Minibinder design against NEDD8

The target is the ubiquitin-like protein NEDD8.

Target sequence: MACLVQGRCLFLQTLTGKEIEIDIEPTDKVERIKERVEEKEGIPPQQQRLIYSGKQMNDEKTAADYKIQGGSVLHLVLALRGGGLR

Starting binder sequence: SLALVNAFARRMKRIFDEIGLKAIEESEDIQRQLGNAFIDFVKENGVAAQDAANVFLDNGMSEENIMFLLYLFMKMRQEREREEAALYQ

Here is the predicted structure of the unmutated complex.
């Protein structure tokens, strides 16, 4: 246990100011992070847009690819009209 | 009013079109001005930021630019809240 970093704690901020706490692994894809958000908030992953340091995150990349660390803050916005069709 | 929301949307689109996202990303001063302008607009007009974002889309602003402007809104709102909290400590 002590030899591995487990359960990085992420904070997601919404447009309404709600803060959501998510545990992740460095190998988790962004799509998995969206699934955990769905579990907590009921928002389907295809409606989620995650932003880290001003950049929209790609579902196929991992948390490690964005160099996300414990205590990192992500921003959550919802898909715009028409944007969810892709 | 709808006219005011569309006027703001056209102003935001013009700024992003003329300056460019990369240059905005490199200037904290421009970022602060844009984020604060959006916060003030939302407050003065009683419009949810998500609803304004859809009007930005309707006025031809790219999704990439809209997402960055929404990010600036959230970032500056957090900074204002932190500054206000520090004032009362």
């Amino acid at each position: 246990m002590a030899c591995l970093v487990q359960g990085r704690c992420l904070f997601l901020q919404t447009l309404t100011g709600k803060e959501i706490e998510i545990d992740i692994e460095p190998t988790d894809k962004v799509e998995r992070i969206k699934e955990r958000v769905e579990e907590k908030e009921g928002i389907p992953p295809q409606q989620q847009r995650l932003i880290y340091s001003g950049k929209q995150m790609n579902d196929e990349k991992t948390a490690a690819d964005y160099k996300i660390q414990g205590g990192s803050v992500l921003h959550l916005v919802l898909a715009l009209r028409g944007g969810g069709l892709r | 009013s709808l006219a005011l929301v569309n006027a703001f949307a056209r102003r935001m689109k013009r700024i992003f079109d003329e300056i460019g996202l990369k240059a905005i990303e490199e200037s904290e001063d421009i970022q602060r001005q844009l984020g604060n302008a959006f916060i003030d607009f939302v407050k003065e007009n009683g419009v949810a930021a998500q609803d304004a974002a859809n009007v930005f889309l309707d006025n031809g602003m790219s999704e990439e630019n809209i997402m960055f402007l929404l990010y600036l809104f959230m970032k500056m709102r957090q900074e204002r809240e932190r500054e206000e909290a520090a004032l009362y400590q």

All structures and binding effects described here are predictions from a structural model, plausible but not verified by experiment.

The first mutant makes two swaps, Leu57 to Pro and Tyr71 to Ile, in the starting binder, which serves as the baseline (the best design so far). Leu57, in helix 4, rests against target Leu80 and Arg81, while Tyr71, in helix 5, covers target Ile51, Ser53, Gly54 and His75. Predicted affinity decreases sharply, and the baseline stays. The model finds no reliable placement for the mutant. Proline may distort helix 4, and isoleucine may be too short to replace the ring.

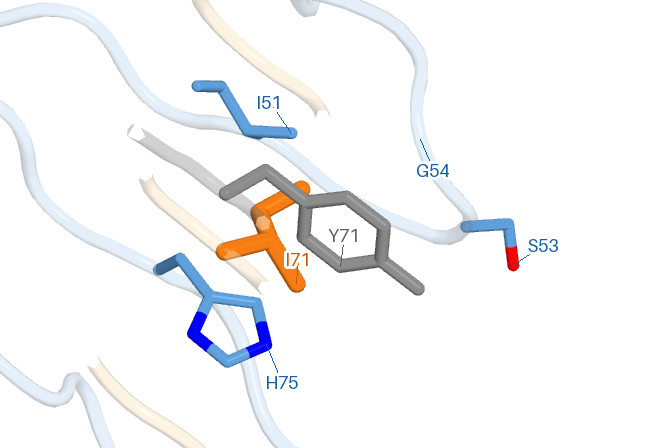
Tyr71 to Ile beside target Ile51, Ser53, Gly54 and His75, with the old side chain gray, the new one orange and target residues blue. Each close-up shows one of several predicted models, with close polar atoms joined by dashes; the text follows the consensus of the predictions, so the two can differ.

Met74 to Gln and Gln78 to Tyr both alter helix 5. Met74 lies against target Leu15, His75 and Val77, and Gln78 only grazes target Gln13. The pair appears highly detrimental to predicted binding and is dropped. No trustworthy complex emerges. A polar amide probably suits this largely hydrophobic patch less well than methionine, although the new tyrosine could also contribute.

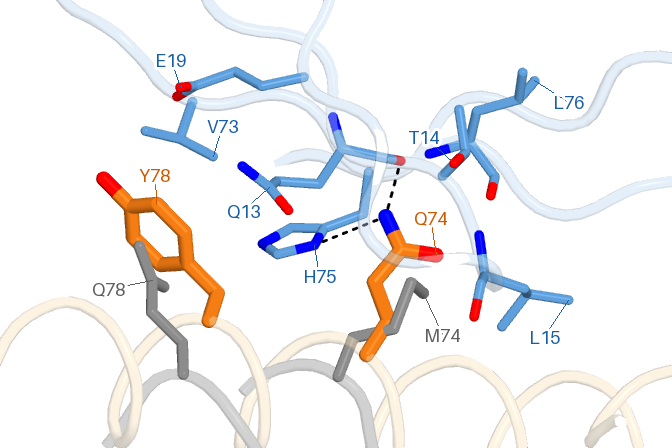
Met74 to Gln and Gln78 to Tyr near target Gln13, Leu15, Glu19 and His75.

The next mutant combines Asn54 to Asp with Glu63 to Leu. Asn54, in helix 4, touches target Arg81 and hydrogen bonds to its backbone, while Glu63, in helix 5, forms a salt bridge with target Arg49. Modelled with the target, this mutant is seemingly a far weaker binder, and it is set aside. Its position is uncertain, but leucine cannot form a salt bridge and the aspartate side chain cannot donate a hydrogen bond. Either loss might matter.

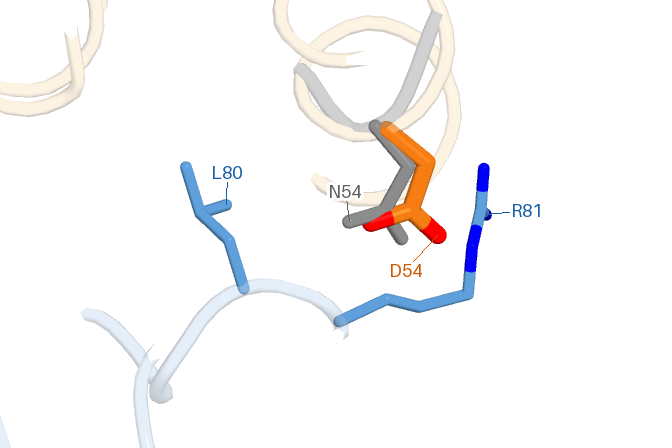
Asn54 to Asp, overlaid on the baseline pose, with target Leu80 and Arg81.

Phe68 to Glu is paired with Arg77 to Lys, both in helix 5. Phe68 sits over target Gly54, and Arg77 hydrogen bonds to the backbone of target Thr14 and Leu15. Introducing these swaps greatly lowers predicted affinity, so neither is kept. The new contacts cannot be read with confidence. Glutamate is probably a poor cover for the glycine, and lysine keeps the charge of arginine but may not reproduce its hydrogen bonds.

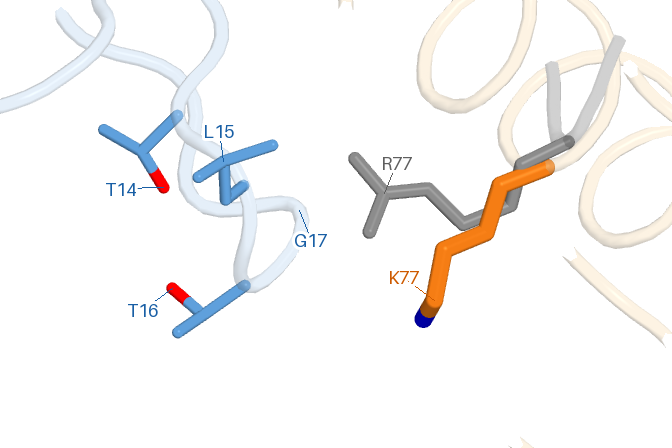
Arg77 to Lys beside target Thr14, Leu15, Thr16 and Gly17.

Met67 to Leu and Phe68 to Tyr change neighbors in helix 5. Met67 touches target Arg49, Ile51, Val77 and Leu80, and Phe68 meets target Gly54. Following these swaps, the binder is predicted to bind much more strongly, and it becomes the baseline. Leu67 contacts target Ile51 and Gln56, while Tyr68 stays on Gly54. The less flexible leucine may fit the target's strands more neatly as tyrosine preserves the aromatic contact, but their contributions cannot be separated.

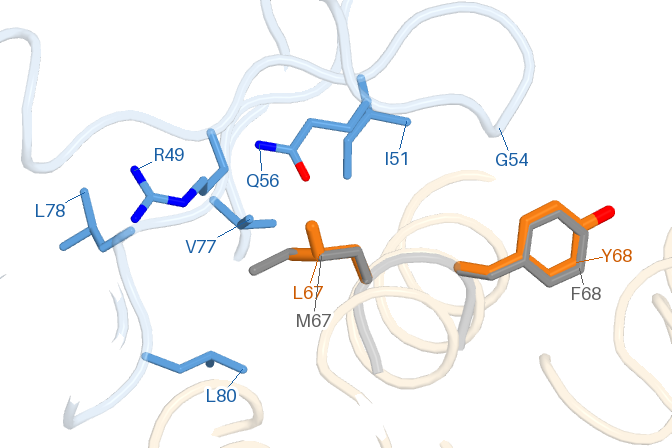
Met67 to Leu and Phe68 to Tyr with target Arg49, Ile51, Gly54, Gln56, Val77 and Leu80.

Tyr68 to Glu comes with Lys75 to His, also in helix 5. Tyr68 covers target Gly54, and binder Lys75 just brushes target His75. With these swaps included, the binder is expected to fall far short of the baseline, which stands. The model cannot settle on a bound arrangement. Both mutants with Glu68 fare badly, suggesting that Gly54 favors a ring over a charge, though each carries a second swap.

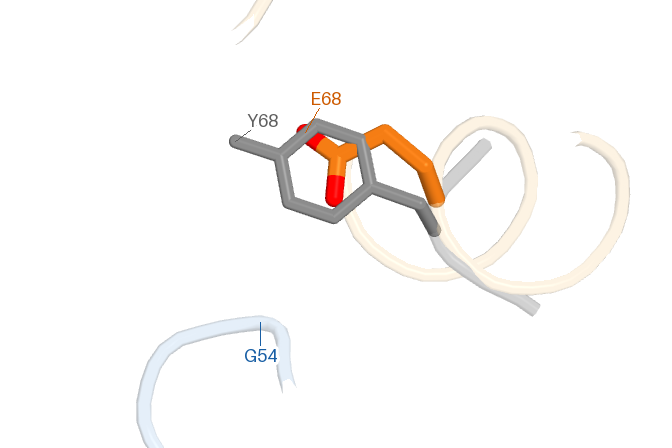
Tyr68 to Glu beside target Gly54.

Another mutant carries Glu63 to Arg and Leu67 to Phe. Glu63 pairs with target Arg49, and Leu67 touches target Ile51 and Gln56. Computed affinity decreases steeply relative to the baseline, and both swaps are discarded. Arg63 contacts target Leu80 and hydrogen bonds to the backbone of Arg81, while Phe67 meets target Arg49, Gln56, Val77 and Leu80. These contacts may not repay trading a salt bridge for a positive charge near the target's arginines, or losing the contact between binder position 67 and target Ile51.

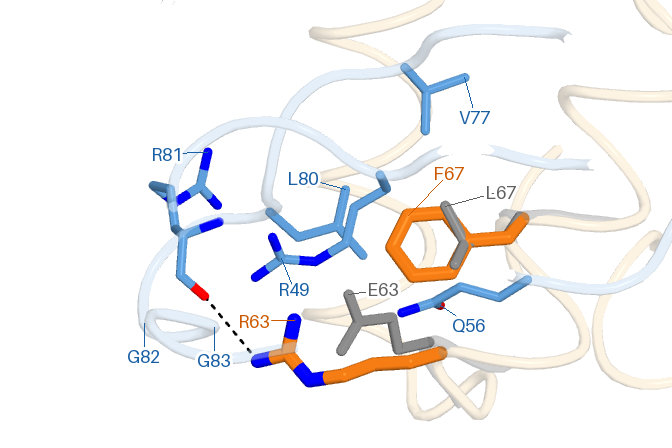
Leu67 to Phe and Glu63 to Arg with target Arg49, Gln56, Val77, Leu80 and Arg81.

Phe73 to Ala is a single swap in helix 5, where the ring leans on target Leu15. It appears detrimental to binding in the model and is not retained. Ala73 makes no lasting contact, and binder Arg77 loses its hydrogen bond to the backbone of target Thr14. The ring probably both helps bury Leu15 and steadies the neighboring polar contact.

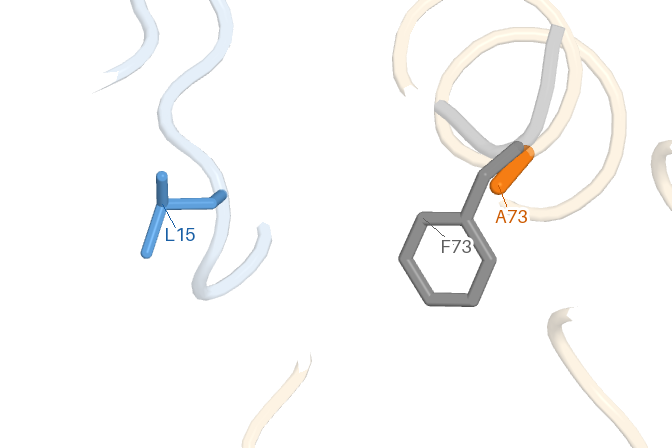
Phe73 to Ala beside target Leu15.

Tyr71 to Trp is combined with Gln78 to Lys. Tyr71 spans target Ile51, Ser53, Gly54 and His75, and Gln78 has only a marginal contact with target Gln13. The modelled mutant is seemingly a stronger binder and becomes the baseline. Trp71 covers the same residues, and Lys78 forms a salt bridge with target Glu19. The broader ring, the new charge pair or both could account for the gain.

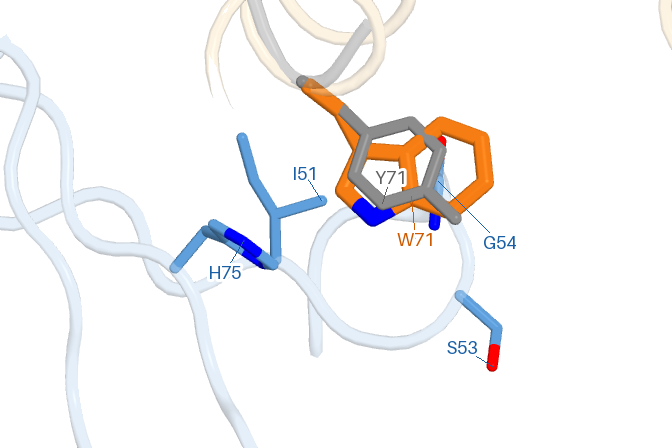
Tyr71 to Trp with target Ile51, Ser53, Gly54 and His75.

Ala49 to Gln, Trp71 to Gln and Met74 to Phe are made together. Ala49, in helix 4, lightly touches target Leu15, Trp71 lies across the target's Ile51 patch, and Met74 meets target Thr14, Leu15, His75 and Val77. Introducing them lowers predicted affinity substantially, leaving the baseline in place. No dependable complex is obtained. Glutamine at 71 gives up a broad aromatic face, and a rigid phenylalanine may fit poorly where methionine can bend.

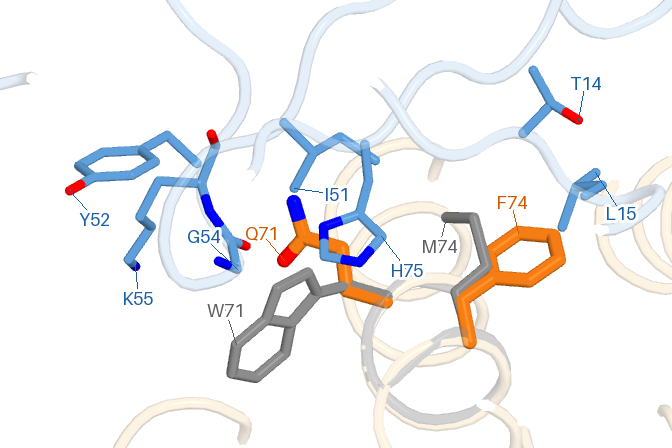
Met74 to Phe and Trp71 to Gln, overlaid on the baseline pose, with target Thr14, Leu15, Ile51, Gly54 and His75.

The following mutant has Asn54 to Gln, Trp71 to Asn and Arg77 to Trp. Asn54 bonds to the target backbone at Arg81, Arg77 does so at Thr14 and Leu15, and Trp71 covers the target around Ile51 and His75. After these swaps, the binder is predicted to bind far more weakly, and none is carried forward. Its placement is unresolved. Removing the ring at 71 while altering both backbone anchors plausibly weakens several parts of the interface at once.

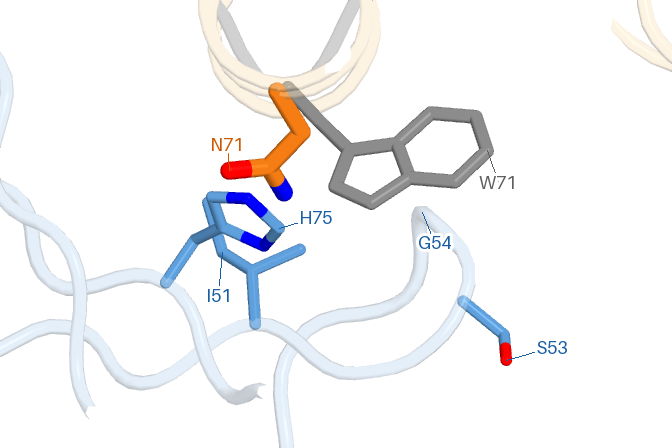
Trp71 to Asn, overlaid on the baseline pose, with target Ile51, Ser53, Gly54 and His75.

Asp58 to Gly joins Met74 to Leu and Arg77 to Tyr. Asp58, in helix 4, forms a salt bridge with target Arg81. Met74 and Arg77 both engage target Thr14 and Leu15, with Met74 also reaching His75 and Val77. As long as these swaps are included, the binder is expected to underperform the baseline by a wide margin, so they are dropped. The model offers no firm geometry. The lost salt bridge and the missing hydrogen bond donors of arginine are possible causes, and the effect of Leu74 alone is unknown.

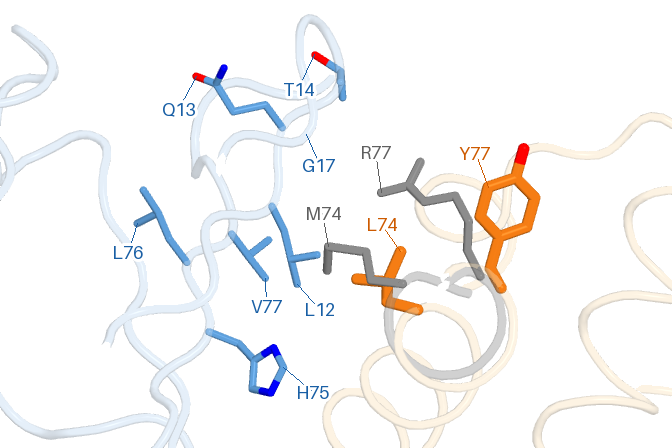
Met74 to Leu and Arg77 to Tyr near target Gln13, Thr14, Gly17, His75 and Val77.

Gln50 to Trp, Asn54 to Trp and Arg77 to Ile make up the next mutant. Gln50, in helix 4, touches target Leu15 and Leu78. Asn54 holds the target backbone at Arg81, and Arg77 holds it at Thr14 and Leu15. Predicted affinity decreases greatly against the baseline, which is retained. The mutant cannot be docked convincingly. The tryptophans may crowd helix 4 away from the target, and the isoleucine side chain cannot hydrogen bond.

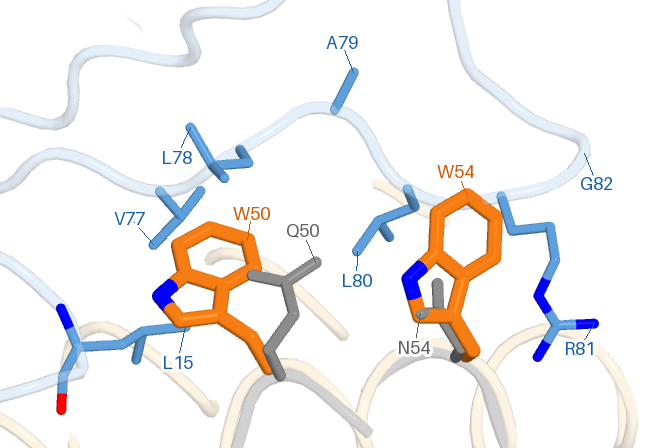
Gln50 to Trp and Asn54 to Trp, overlaid on the baseline pose, with target Leu15, Leu78, Leu80 and Arg81.

Ala53 to Gly removes a methyl group in helix 4 that scarcely reaches target Leu80. The swap appears beneficial to predicted binding and enters the baseline. Gly53 still only skims Leu80, but binder Leu67 gains contact with target Val77, and Trp71 gains a hydrogen bond to target His75. The benefit is probably indirect, with the smaller residue letting the binder settle differently against the target's strands.

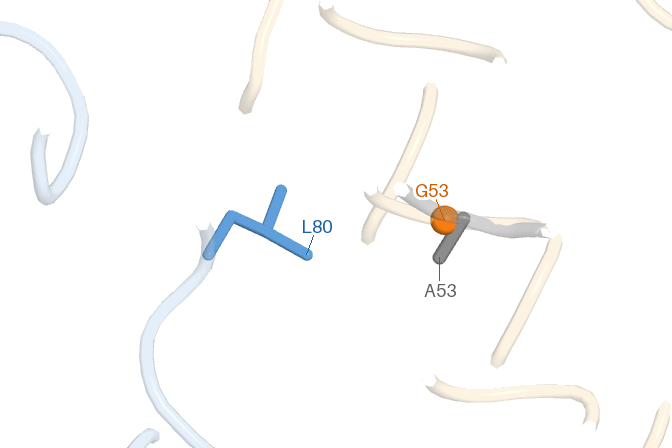
Ala53 to Gly beside target Leu80.

Phe56 to Met and Leu57 to Tyr also lie in helix 4. Phe56 has no persistent target contact, and Leu57 rests on target Arg81. Modelled in the complex, this mutant is seemingly about as good a binder as the baseline, which is unchanged. Met56 stays off the target, Tyr57 touches target Leu80 and Arg81, and binder Glu63 gains contact with Leu80. Extra contact with this target loop seems to add little.

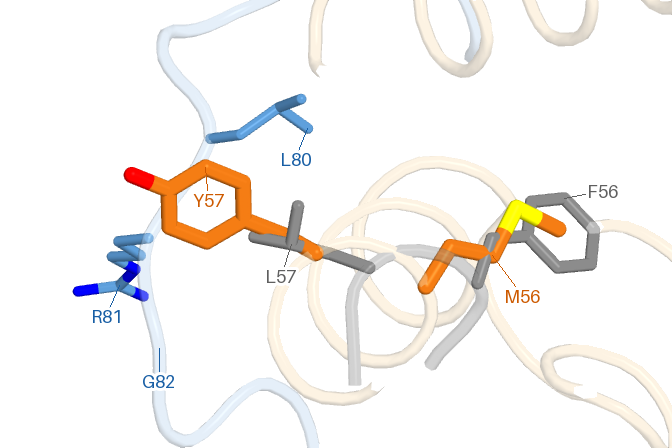
Leu57 to Tyr and Phe56 to Met near target Leu80, Arg81 and Gly82.

Ala23 to Lys, Phe38 to Leu and Met76 to Ile fall in helices 2, 3 and 5, and none of the old residues consistently touches the target. Introducing them raises predicted affinity, and the mutant becomes the baseline. The new residues make no stable target contact either, so the contacts do not explain the gain.

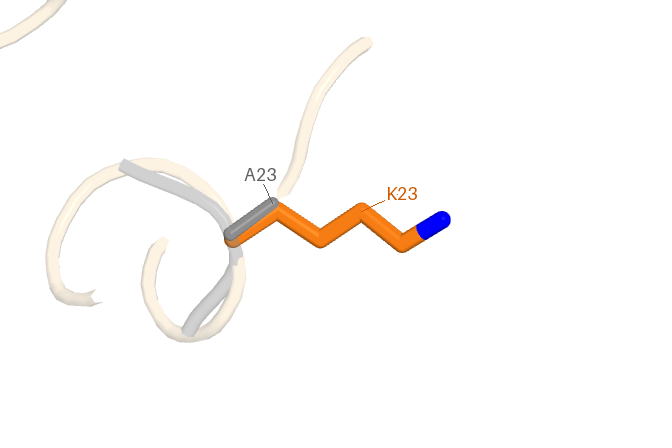
Ala23 to Lys, with no target residue close enough to draw.

This mutant is the best design overall and is predicted to bind far better than the starting binder, with a confidently modelled interface. It carries Ala23 to Lys, Phe38 to Leu, Ala53 to Gly, Met67 to Leu, Phe68 to Tyr, Tyr71 to Trp, Met76 to Ile and Gln78 to Lys.

Final binder sequence: SLALVNAFARRMKRIFDEIGLKKIEESEDIQRQLGNALIDFVKENGVAAQDAGNVFLDNGMSEENILYLLWLFMKIRKEREREEAALYQ

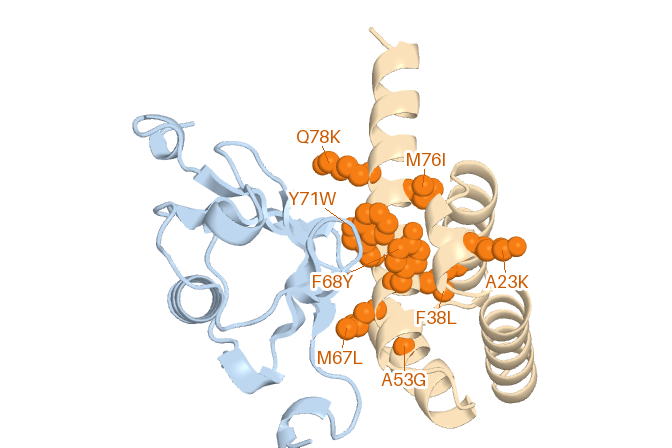
The whole final complex, with the target pale blue, the binder pale orange and side chains that differ from the start as orange spheres.

The predictions favor a binder that lays a hydrophobic face of helix 5 across NEDD8's Leu15, Ile51, His75 and Val77. On the binder, that means leucine at 67, an aromatic ring at 68 over target Gly54, and a broad ring such as tryptophan at 71. Binder Leu70, Phe73 and Met74 gather around target Leu15, and Ile66 meets target Leu80. Single swaps support phenylalanine at 73 and glycine at 53, each over alanine, while the other preferences are inferred from combined swaps or modelled contacts.

Around this core, the favored design keeps binder Gln50, Asn54 and Arg77 for hydrogen bonds to the target backbone. It also sets acidic side chains against the target's basic ones: Asp58 with target Arg81, Glu63 with target Arg49, and Glu25 and Glu64 with target Lys55. The bridge from Lys78 to target Glu19 is less certain, as it is not among the final contacts. The predictions argue against polar or charged replacements at 68, 71 and 74 that remove a ring or hydrophobic surface, and against losing the acids at 58 and 63. They likewise disfavor mutants with proline at 57, bulky rings at 50 and 54, or a replacement for Arg77.